Designing a nanobody against Streptomyces pyridoxamine 5'-phosphate oxidase family protein

The target was a pyridoxamine 5'-phosphate oxidase family protein from Streptomyces.

Target sequence: MQFQNNAFRALDRQECLRLLAKVPVGRVVYTRQALPAVLPINFSLDSDASVLLCTSPDSDLVRAIDGVVVAFEADEFDAATGSGWSVVVTGQATVVTDPTEHDRLSQTGPTSWMPLRDPVFVRIESEMVTGRELKGTRGPR

Starting nanobody, numbered sequentially along the chain: EVQLVESGGGLVQAGESLRLSCAASGSVSDIRYTGWYRQPPGKQREGVAAILSSGLKLYAESVKGRFAISKANAKNTVYLQMNSLRPEDTAVYYCKVWGEFDSYWGQGTQVTVSS

Predicted complex (target, then binder):
């Protein structure tokens, strides 16, 4: 991503959360065996603004991030206008182990584009939410 | 149609153990997971434990370390071993099965823990 002389606008929390709701995929950034890892993943927001992921119970992600602070990033950019936004959520990730919450998320939570027979859910608390908007040098179409 | 029959409830003293079982019969296809809910007196029904088709086990925080869920696949039976019972565990315990499109409930079995 290359920024131009246009001012970047820092986004407030509410705007960041609204923008996150517009895209179905982000990236979780975490540490696995002392190395950085980045995993593109489907997500949704819960009513408390936490980020919800679903994944396979066999996933290394589940073992790597339970109880650990991670980052989650989503963005959307339009090459034609040179405009877009990015949002980073930083917070503690927790594997959902409560059966009542698991049942609720199975009905209302994130859906993986990859079929999952037996999903496990991960919650990332939105402890810190930062975002930036890039205004393009070209008008919208 | 799935029918669920719970057994193993009863009256016990605090610190004792009980084992609940839930036997499923009928057309038991496409089960995603099976578990136990409970309804304490005057309160909403809450999830206690579940076992996913992968074998992964989920527990409410209030029972973790005391209760253990297990499954006998050949018998279509799910068990809940309840150890170190407390008066607050007093409730009607319900077996629940989640299929792909439906869920099914048992009739419930009473567990009463006296101090």
């Amino acid at each position: 991503m290359q920024f131009q002389n246009n001012a970047f606008r820092a986004l407030d929390r509410q705007e960041c959360l609204r923008l996150l709701a517009k895209v179905p995929v982000g990236r979780v950034v975490y540490t696995r065996q002392a190395l950085p890892a980045v995993l593109p993943i489907n997500f949704s927001l819960d009513s408390d603004a936490s980020v919800l992921l679903c994944t396979s119970p066999d996933s290394d992600l589940v073992r790597a991030i339970d109880g650990v602070v991670v980052a989650f990033e989503a963005d959307e950019f339009d090459a034609a206008t040179g405009s877009g936004w990015s949002v980073v959520v930083t917070g503690q990730a927790t594997v959902v182990t409560d059966p009542t919450e698991h049942d609720r998320l199975s009905q209302t939570g994130p859906t993986s584009w990859m079929p999952l027979r037996d999903p496990v859910f991960v919650r990332i608390e939105s402890e810190m939410v930062t975002g930036r908007e890039l205004k393009g040098t070209r008008g919208p179409r | 149609e799935v029918q669920l029959v719970e057994s193993g409830g009863g009256l016990v003293q605090a610190g004792e153990s009980l084992r609940l079982s839930c036997a499923a019969s009928g057309s038991v296809s496409d089960i995603r997971y099976t578990g136990w809910y409970r309804q304490p007196p005057g309160k909403q029904r809450e999830g206690v434990a579940a076992i996913l088709s992968s074998g992964l086990k989920l527990y409410a925080e209030s029972v973790k370390g005391r209760f253990a869920i297990s499954k006998a696949n050949a018998k279509n039976t799910v068990y809940l071993q309840m150890n170190s019972l407390r008066p607050e565990d007093t409730a009607v315990y319900y077996c629940k099965v989640w299929g792909e499109f439906d869920s099914y409930w048992g009739q419930g079995t009473q567990v009463t823990v006296s101090s």

None of these binders was made or assayed; structures and binding outcomes alike are computed predictions.

1. The binder bearing arginine 32 to histidine and leucine 58 to phenylalanine was predicted to engage the target less tightly than the starting design. Leu58, in CDR2, had rested against target Thr97, Pro99 and His102, where a loop enters a helix, while CDR1's Arg32 had grazed target Arg117 and Asp118. The candidate could not be placed reliably, and the starting sequence remained the working design.

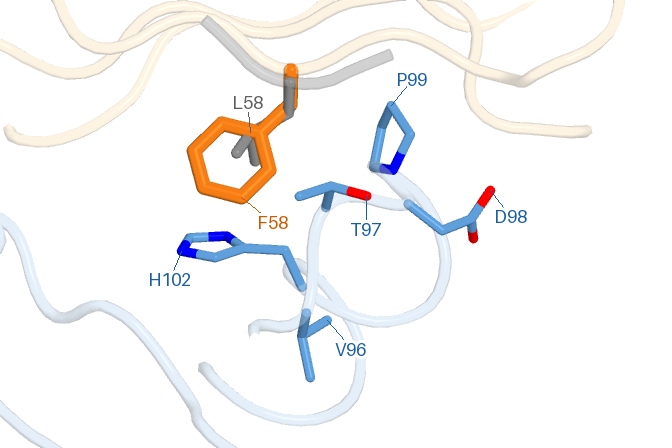
Binder leucine 58 to phenylalanine near target Thr97, Pro99 and His102, with the old side chain gray, the new one orange and target residues blue. Each close-up shows one of several predicted models, with close polar atoms joined by dashes; only those that persist from model to model count as bonds in the text.

2. With serine 53 to valine and tyrosine 59 to phenylalanine, the modelled association was disfavored relative to the working design. In CDR2, Ser53 had hydrogen-bonded to target Asp118, and Tyr59 had paired backbone to backbone with target Thr97. Losing the serine hydroxyl may have mattered, but there was no dependable structure to confirm it.

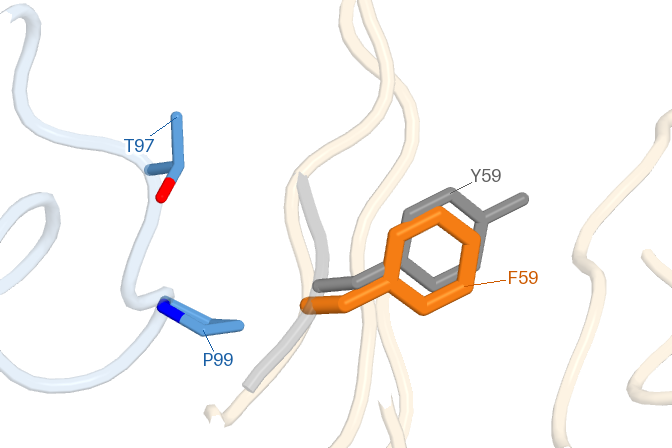
Binder tyrosine 59 to phenylalanine beside target Thr97 and Pro99.

3. With leucine 52 to phenylalanine, tryptophan 98 to histidine and aspartate 102 to glutamate in place, predicted binding was stronger. In CDR2, Phe52 kept leucine's contact with target Asp118 and also reached target His102, its broad ring plausibly bridging loop and helix. In CDR3, His98 lost tryptophan's hydrogen bond to target Asp103, and position 102 made no lasting contact before or after. Binder Arg32 gained a hydrogen bond to the target's Arg117 backbone, while Ser53 lost its backbone bond to target Asp118 and Lys96 its salt bridge to target Asp103. All three changes were carried forward, their separate contributions unknown.

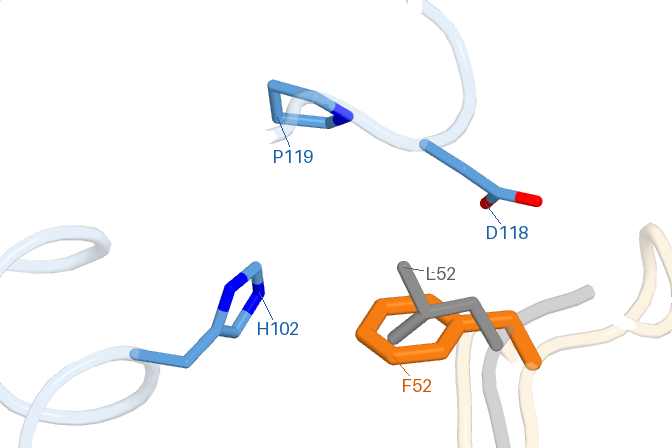
Binder leucine 52 to phenylalanine with target His102, Asp118 and Pro119.

4. The candidate bearing serine 53 to alanine and leucine 58 to phenylalanine was expected to hold the target far less tightly than the working design. Binder Ser53 had by now been hydrogen-bonding to target Arg117, which alanine's methyl group cannot do, and Leu58 had lain against target Thr97 and His102. The new contacts were too uncertain to read.

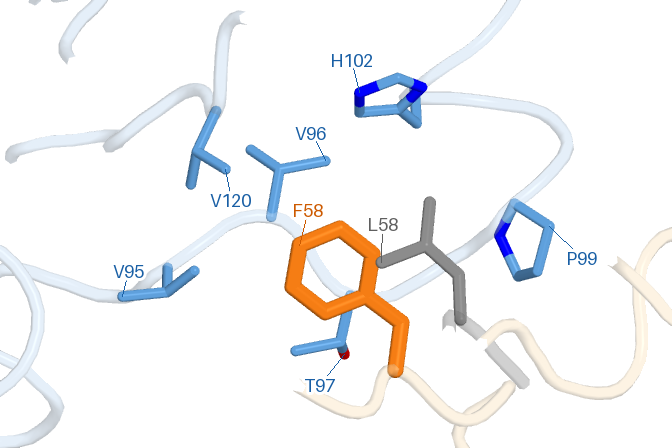
Binder leucine 58 to phenylalanine among target Thr97, Pro99, His102 and Val120.

5. For the binder carrying leucine 58 to phenylalanine and tyrosine 59 to tryptophan, the computed association was strongly disfavored, with no trustworthy placement. Binder Tyr59 had bonded to target Thr97 through its backbone, so a larger ring offered that bond nothing obvious. Adjacent bulky rings may have crowded this stretch of CDR2.

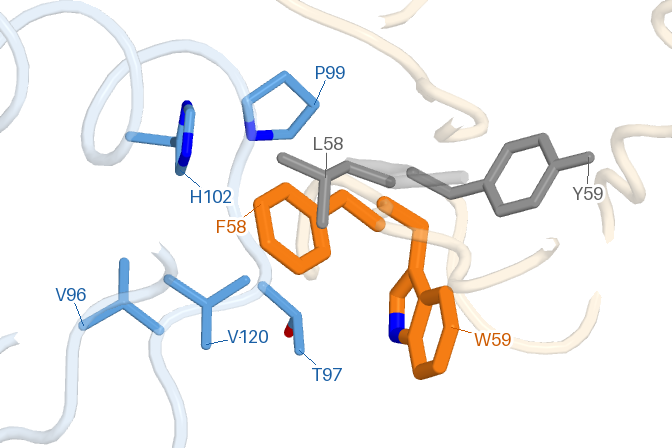
Binder leucine 58 to phenylalanine and tyrosine 59 to tryptophan near target Thr97, Pro99 and His102.

6. With tyrosine 33 to phenylalanine and leucine 58 to proline, predicted binding was much weaker. CDR1's Tyr33 had leaned on target His102 and hydrogen-bonded to target Asp103. Phenylalanine lacks the hydroxyl for that bond, and proline could have distorted CDR2, though without a reliable complex both explanations remained inferences.

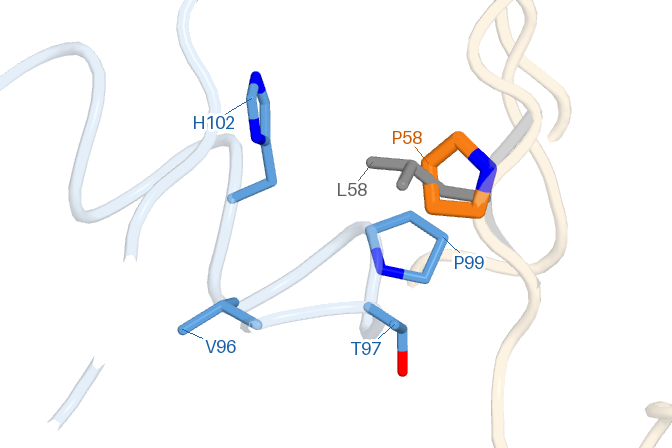
Binder leucine 58 to proline, overlaid on the earlier design's pose, near target Thr97, Pro99 and His102.

7. The binder bearing serine 53 to tyrosine and serine 54 to histidine was predicted to engage far less tightly. These small CDR2 residues had hydrogen-bonded to target Arg117 and Asp118, respectively. Rings may not have fitted so close to that loop, but no clear binding arrangement emerged.

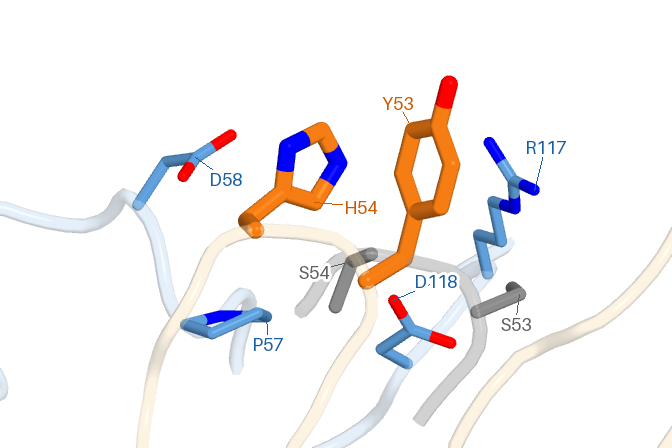
Binder serine 53 to tyrosine and serine 54 to histidine with target Pro57, Arg117 and Asp118.

8. For the candidate carrying leucine 56 to arginine and glycine 99 to leucine, the modelled association was strongly favored over the working design. CDR2's Leu56 had only brushed target Pro57 and Val120. Arginine formed a salt bridge with target Asp118, hydrogen-bonded to the target's Pro119 backbone and lay against its Val120. A long, positively charged side chain suited this loop and probably explained the gain, although Leu99, in CDR3 and without steady contact, was not tried separately. Binder Ser54 lost its backbone bond to target Asp118, and Arg32 lost its bond to target Arg117, ending up near that residue's like charge. Both changes were kept.

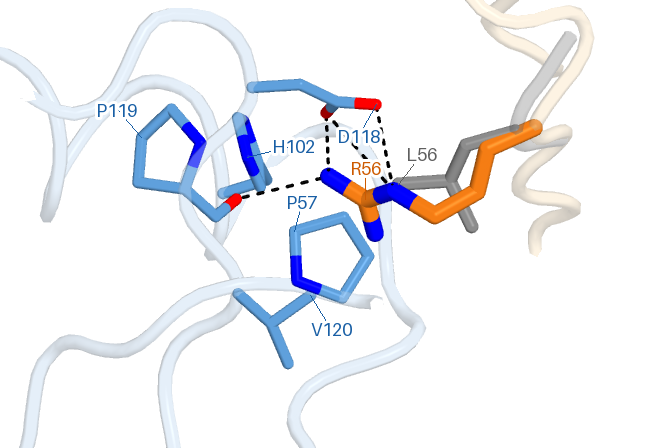
Binder leucine 56 to arginine beside target Asp118, Pro119 and Val120.

9. With phenylalanine 52 to isoleucine and leucine 58 to aspartate in place, computed binding was much weaker. Both original side chains had touched target His102, and Leu58 had also covered target Thr97 and Pro99. Removing the ring and putting a charge on this patch probably spoiled the packing, though the candidate's position was unresolved.

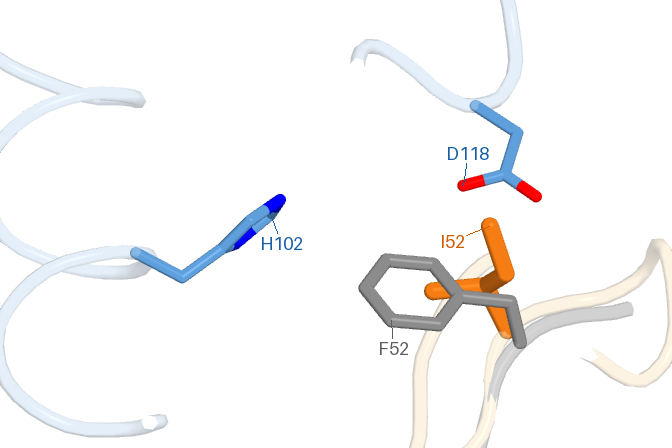
Binder phenylalanine 52 to isoleucine, overlaid on the earlier design's pose, with target His102 and Asp118.

10. The binder bearing histidine 98 to asparagine and serine 103 to phenylalanine was predicted to engage about as tightly as the working design. In CDR3, Asn98 skimmed target Asp103, as histidine had, along with target Gln107. Binder Phe103 settled against that glutamine, where serine had made no steady contact, and Arg32 gained a hydrogen bond to the target's Leu116 backbone. The added contacts brought no evident benefit, and neither change was kept.

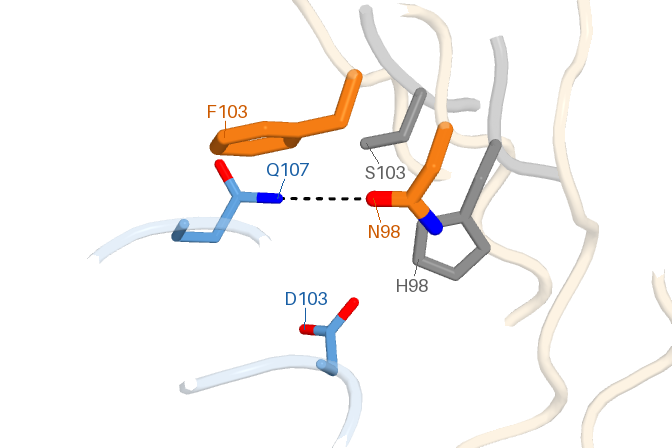
Binder histidine 98 to asparagine and serine 103 to phenylalanine near target Asp103 and Gln107.

11. For the binder carrying arginine 56 to tryptophan and histidine 98 to tyrosine, association was expected to be strongly disfavored. Binder His98 had made only glancing contact with target Asp103, whereas Arg56 had supplied a salt bridge to target Asp118 that tryptophan cannot form. That loss seemed the likelier cause, but the complex could not be modelled convincingly.

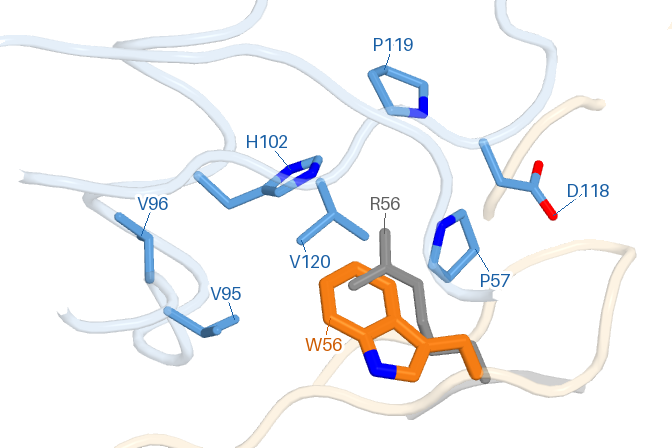
Binder arginine 56 to tryptophan among target Pro57, Asp118, Pro119 and Val120.

12. With leucine 58 to glutamine and histidine 98 to isoleucine, predicted binding was far weaker. Polar glutamine may have been a poor substitute against target Thr97, Pro99 and His102, and isoleucine offered no polar partner for target Asp103. No reliable structure was available to distinguish these possibilities.

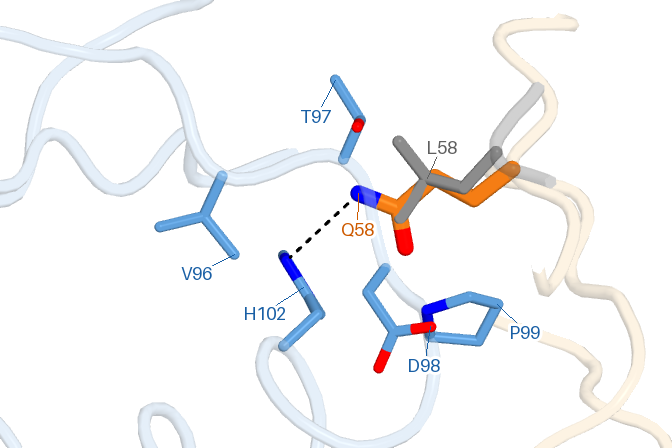
Binder leucine 58 to glutamine beside target Thr97, Pro99 and His102.

13. The candidate bearing tyrosine 33 to phenylalanine and tyrosine 59 to tryptophan was computed to hold the target less tightly. Binder Phe33 still met target His102 and touched target Ser106, but the hydrogen bond to target Asp103 was gone. Binder position 59, by now only loosely in contact near target Thr97 and Pro99, stayed marginal as tryptophan. The missing Tyr33 hydroxyl was therefore the more plausible cause.

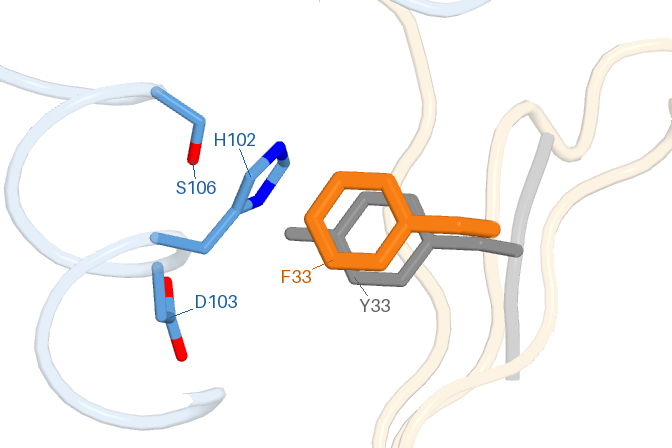
Binder tyrosine 33 to phenylalanine with target His102, Asp103 and Ser106.

14. For the binder carrying arginine 32 to glutamate and phenylalanine 52 to leucine, the modelled association was heavily disfavored. Binder Arg32 had lain against target Arg117, so reversing its charge might have relieved repulsion. Any such benefit was perhaps outweighed by losing that packing and the ring against target His102 and Asp118; the new geometry remained uncertain.

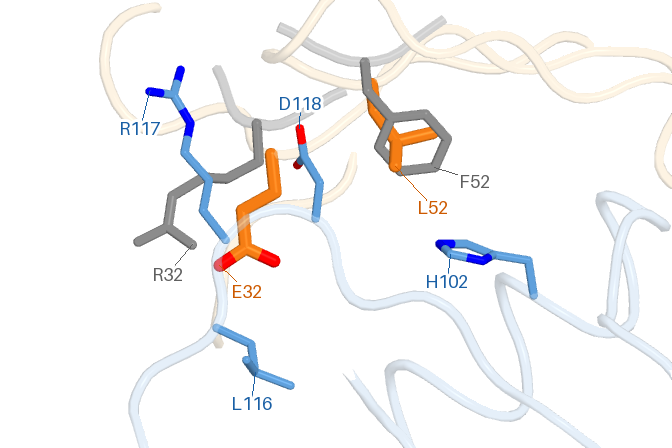
Binder phenylalanine 52 to leucine and arginine 32 to glutamate near target His102, Arg117 and Asp118.

15. With alanine 50 to isoleucine and phenylalanine 101 to aspartate in place, predicted binding was stronger than for the working design. CDR2's Ala50 had scarcely reached target Pro99, whereas isoleucine fitted against both Pro99 and His102 of the target helix, apparently filling spare room with nonpolar surface. Position 101, in CDR3, had no persistent contact in either form, though an indirect contribution was possible. Both changes entered the working design.

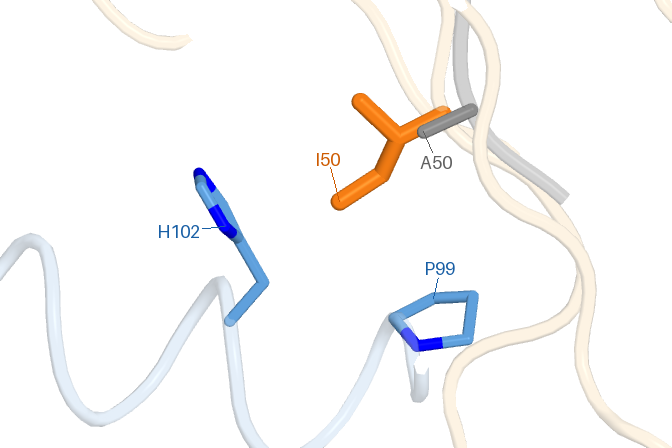
Binder alanine 50 to isoleucine beside target Pro99 and His102.

16. The binder bearing arginine 32 to aspartate and lysine 96 to histidine was predicted to engage far less tightly. Binder Asp32 lost contact with target Arg117 despite their opposite charges. CDR3's Lys96 had regained its salt bridge to target Asp103 in the working design, and the shorter, mostly neutral histidine hardly reached that carboxylate. Binder Tyr33 also lost a hydrogen bond to target Ser106.

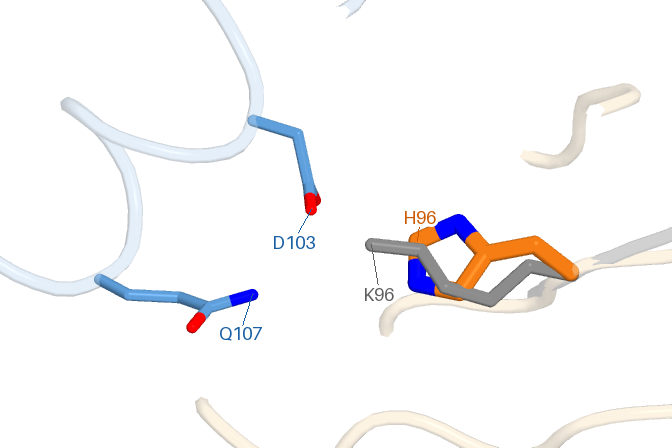
Binder lysine 96 to histidine with target Asp103 and Gln107.

17. For the candidate carrying arginine 32 to glutamine, phenylalanine 52 to histidine and leucine 58 to threonine, the computed association was strongly disfavored. Binder His52 preserved the ring contacts and added a hydrogen bond to target Asp118, against which Ser54 also settled. However, Gln32 only grazed target Leu116 and Arg117, and Thr58 lost target His102 while merely brushing target Thr97 and Pro99. The lost packing seemingly outweighed the new bond.

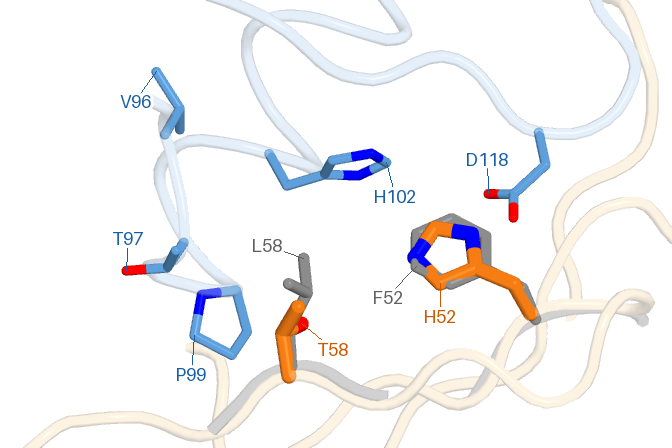
Binder phenylalanine 52 to histidine and leucine 58 to threonine near target Thr97, His102 and Asp118.

18. With isoleucine 50 to alanine and leucine 58 to glycine, predicted binding was weaker. Both shortened binder residues lost target His102, although Ala50 still met target Pro99. Binder Tyr33 let go of target Ser106, and Lys96 lost its salt bridge to target Asp103. Renewed contact between binder Arg56 and target Val120, and a restored backbone bond between binder Tyr59 and target Thr97, apparently did not compensate.

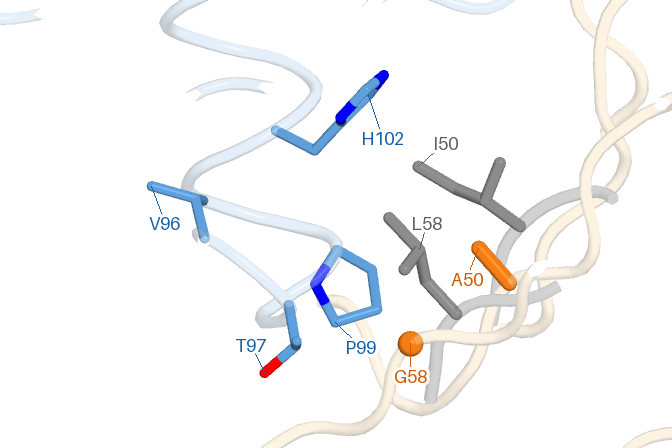
Binder leucine 58 to glycine and isoleucine 50 to alanine near target Thr97, Pro99 and His102.

The best design was candidate 15, which combined its own changes with those of candidates 3 and 8. It had a confidently modelled interface and was predicted to bind far better than the start.

Final sequence: EVQLVESGGGLVQAGESLRLSCAASGSVSDIRYTGWYRQPPGKQREGVAIIFSSGRKLYAESVKGRFAISKANAKNTVYLQMNSLRPEDTAVYYCKVHLEDESYWGQGTQVTVSS

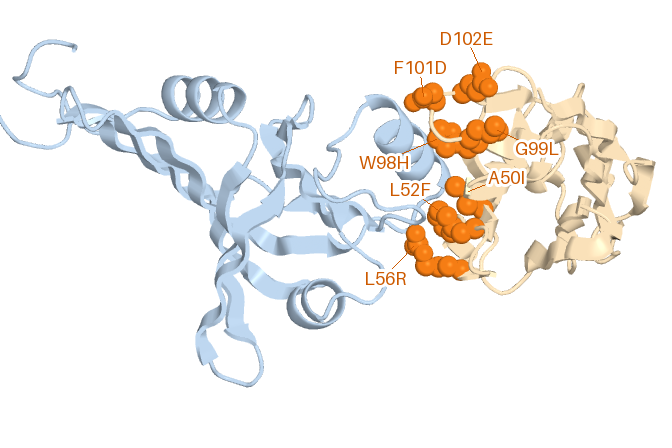
The whole final complex, with the target pale blue, the binder pale orange and side chains that differ from the start as orange spheres.

Against the target's Pro99 and His102, the predictions favored nonpolar packing from CDR2: isoleucine at 50, phenylalanine at 52 and leucine at 58. Target Asp103 was served by hydrogen bonds from binder Tyr33 and framework Tyr37, and by the positive charge of Lys96. Along the target loop from Arg117 to Val120, the favored binder had small hydrogen-bonding serines at 53 and 54, and arginine at 56 to pair with target Asp118. Backbone hydrogen bonds from binder Ile31 to target Arg117 and binder Gly47 to target Thr100 persisted in the final design.

The predictions argued against aromatic, polar, charged, proline or glycine replacements for binder Leu58, against bulk at 53 and 54, and against removing the partners of target Asp103 and Asp118. They also favored keeping binder Arg32 despite its like-charged neighbor. Because changes always came in combination, each of these preferences remained an inference.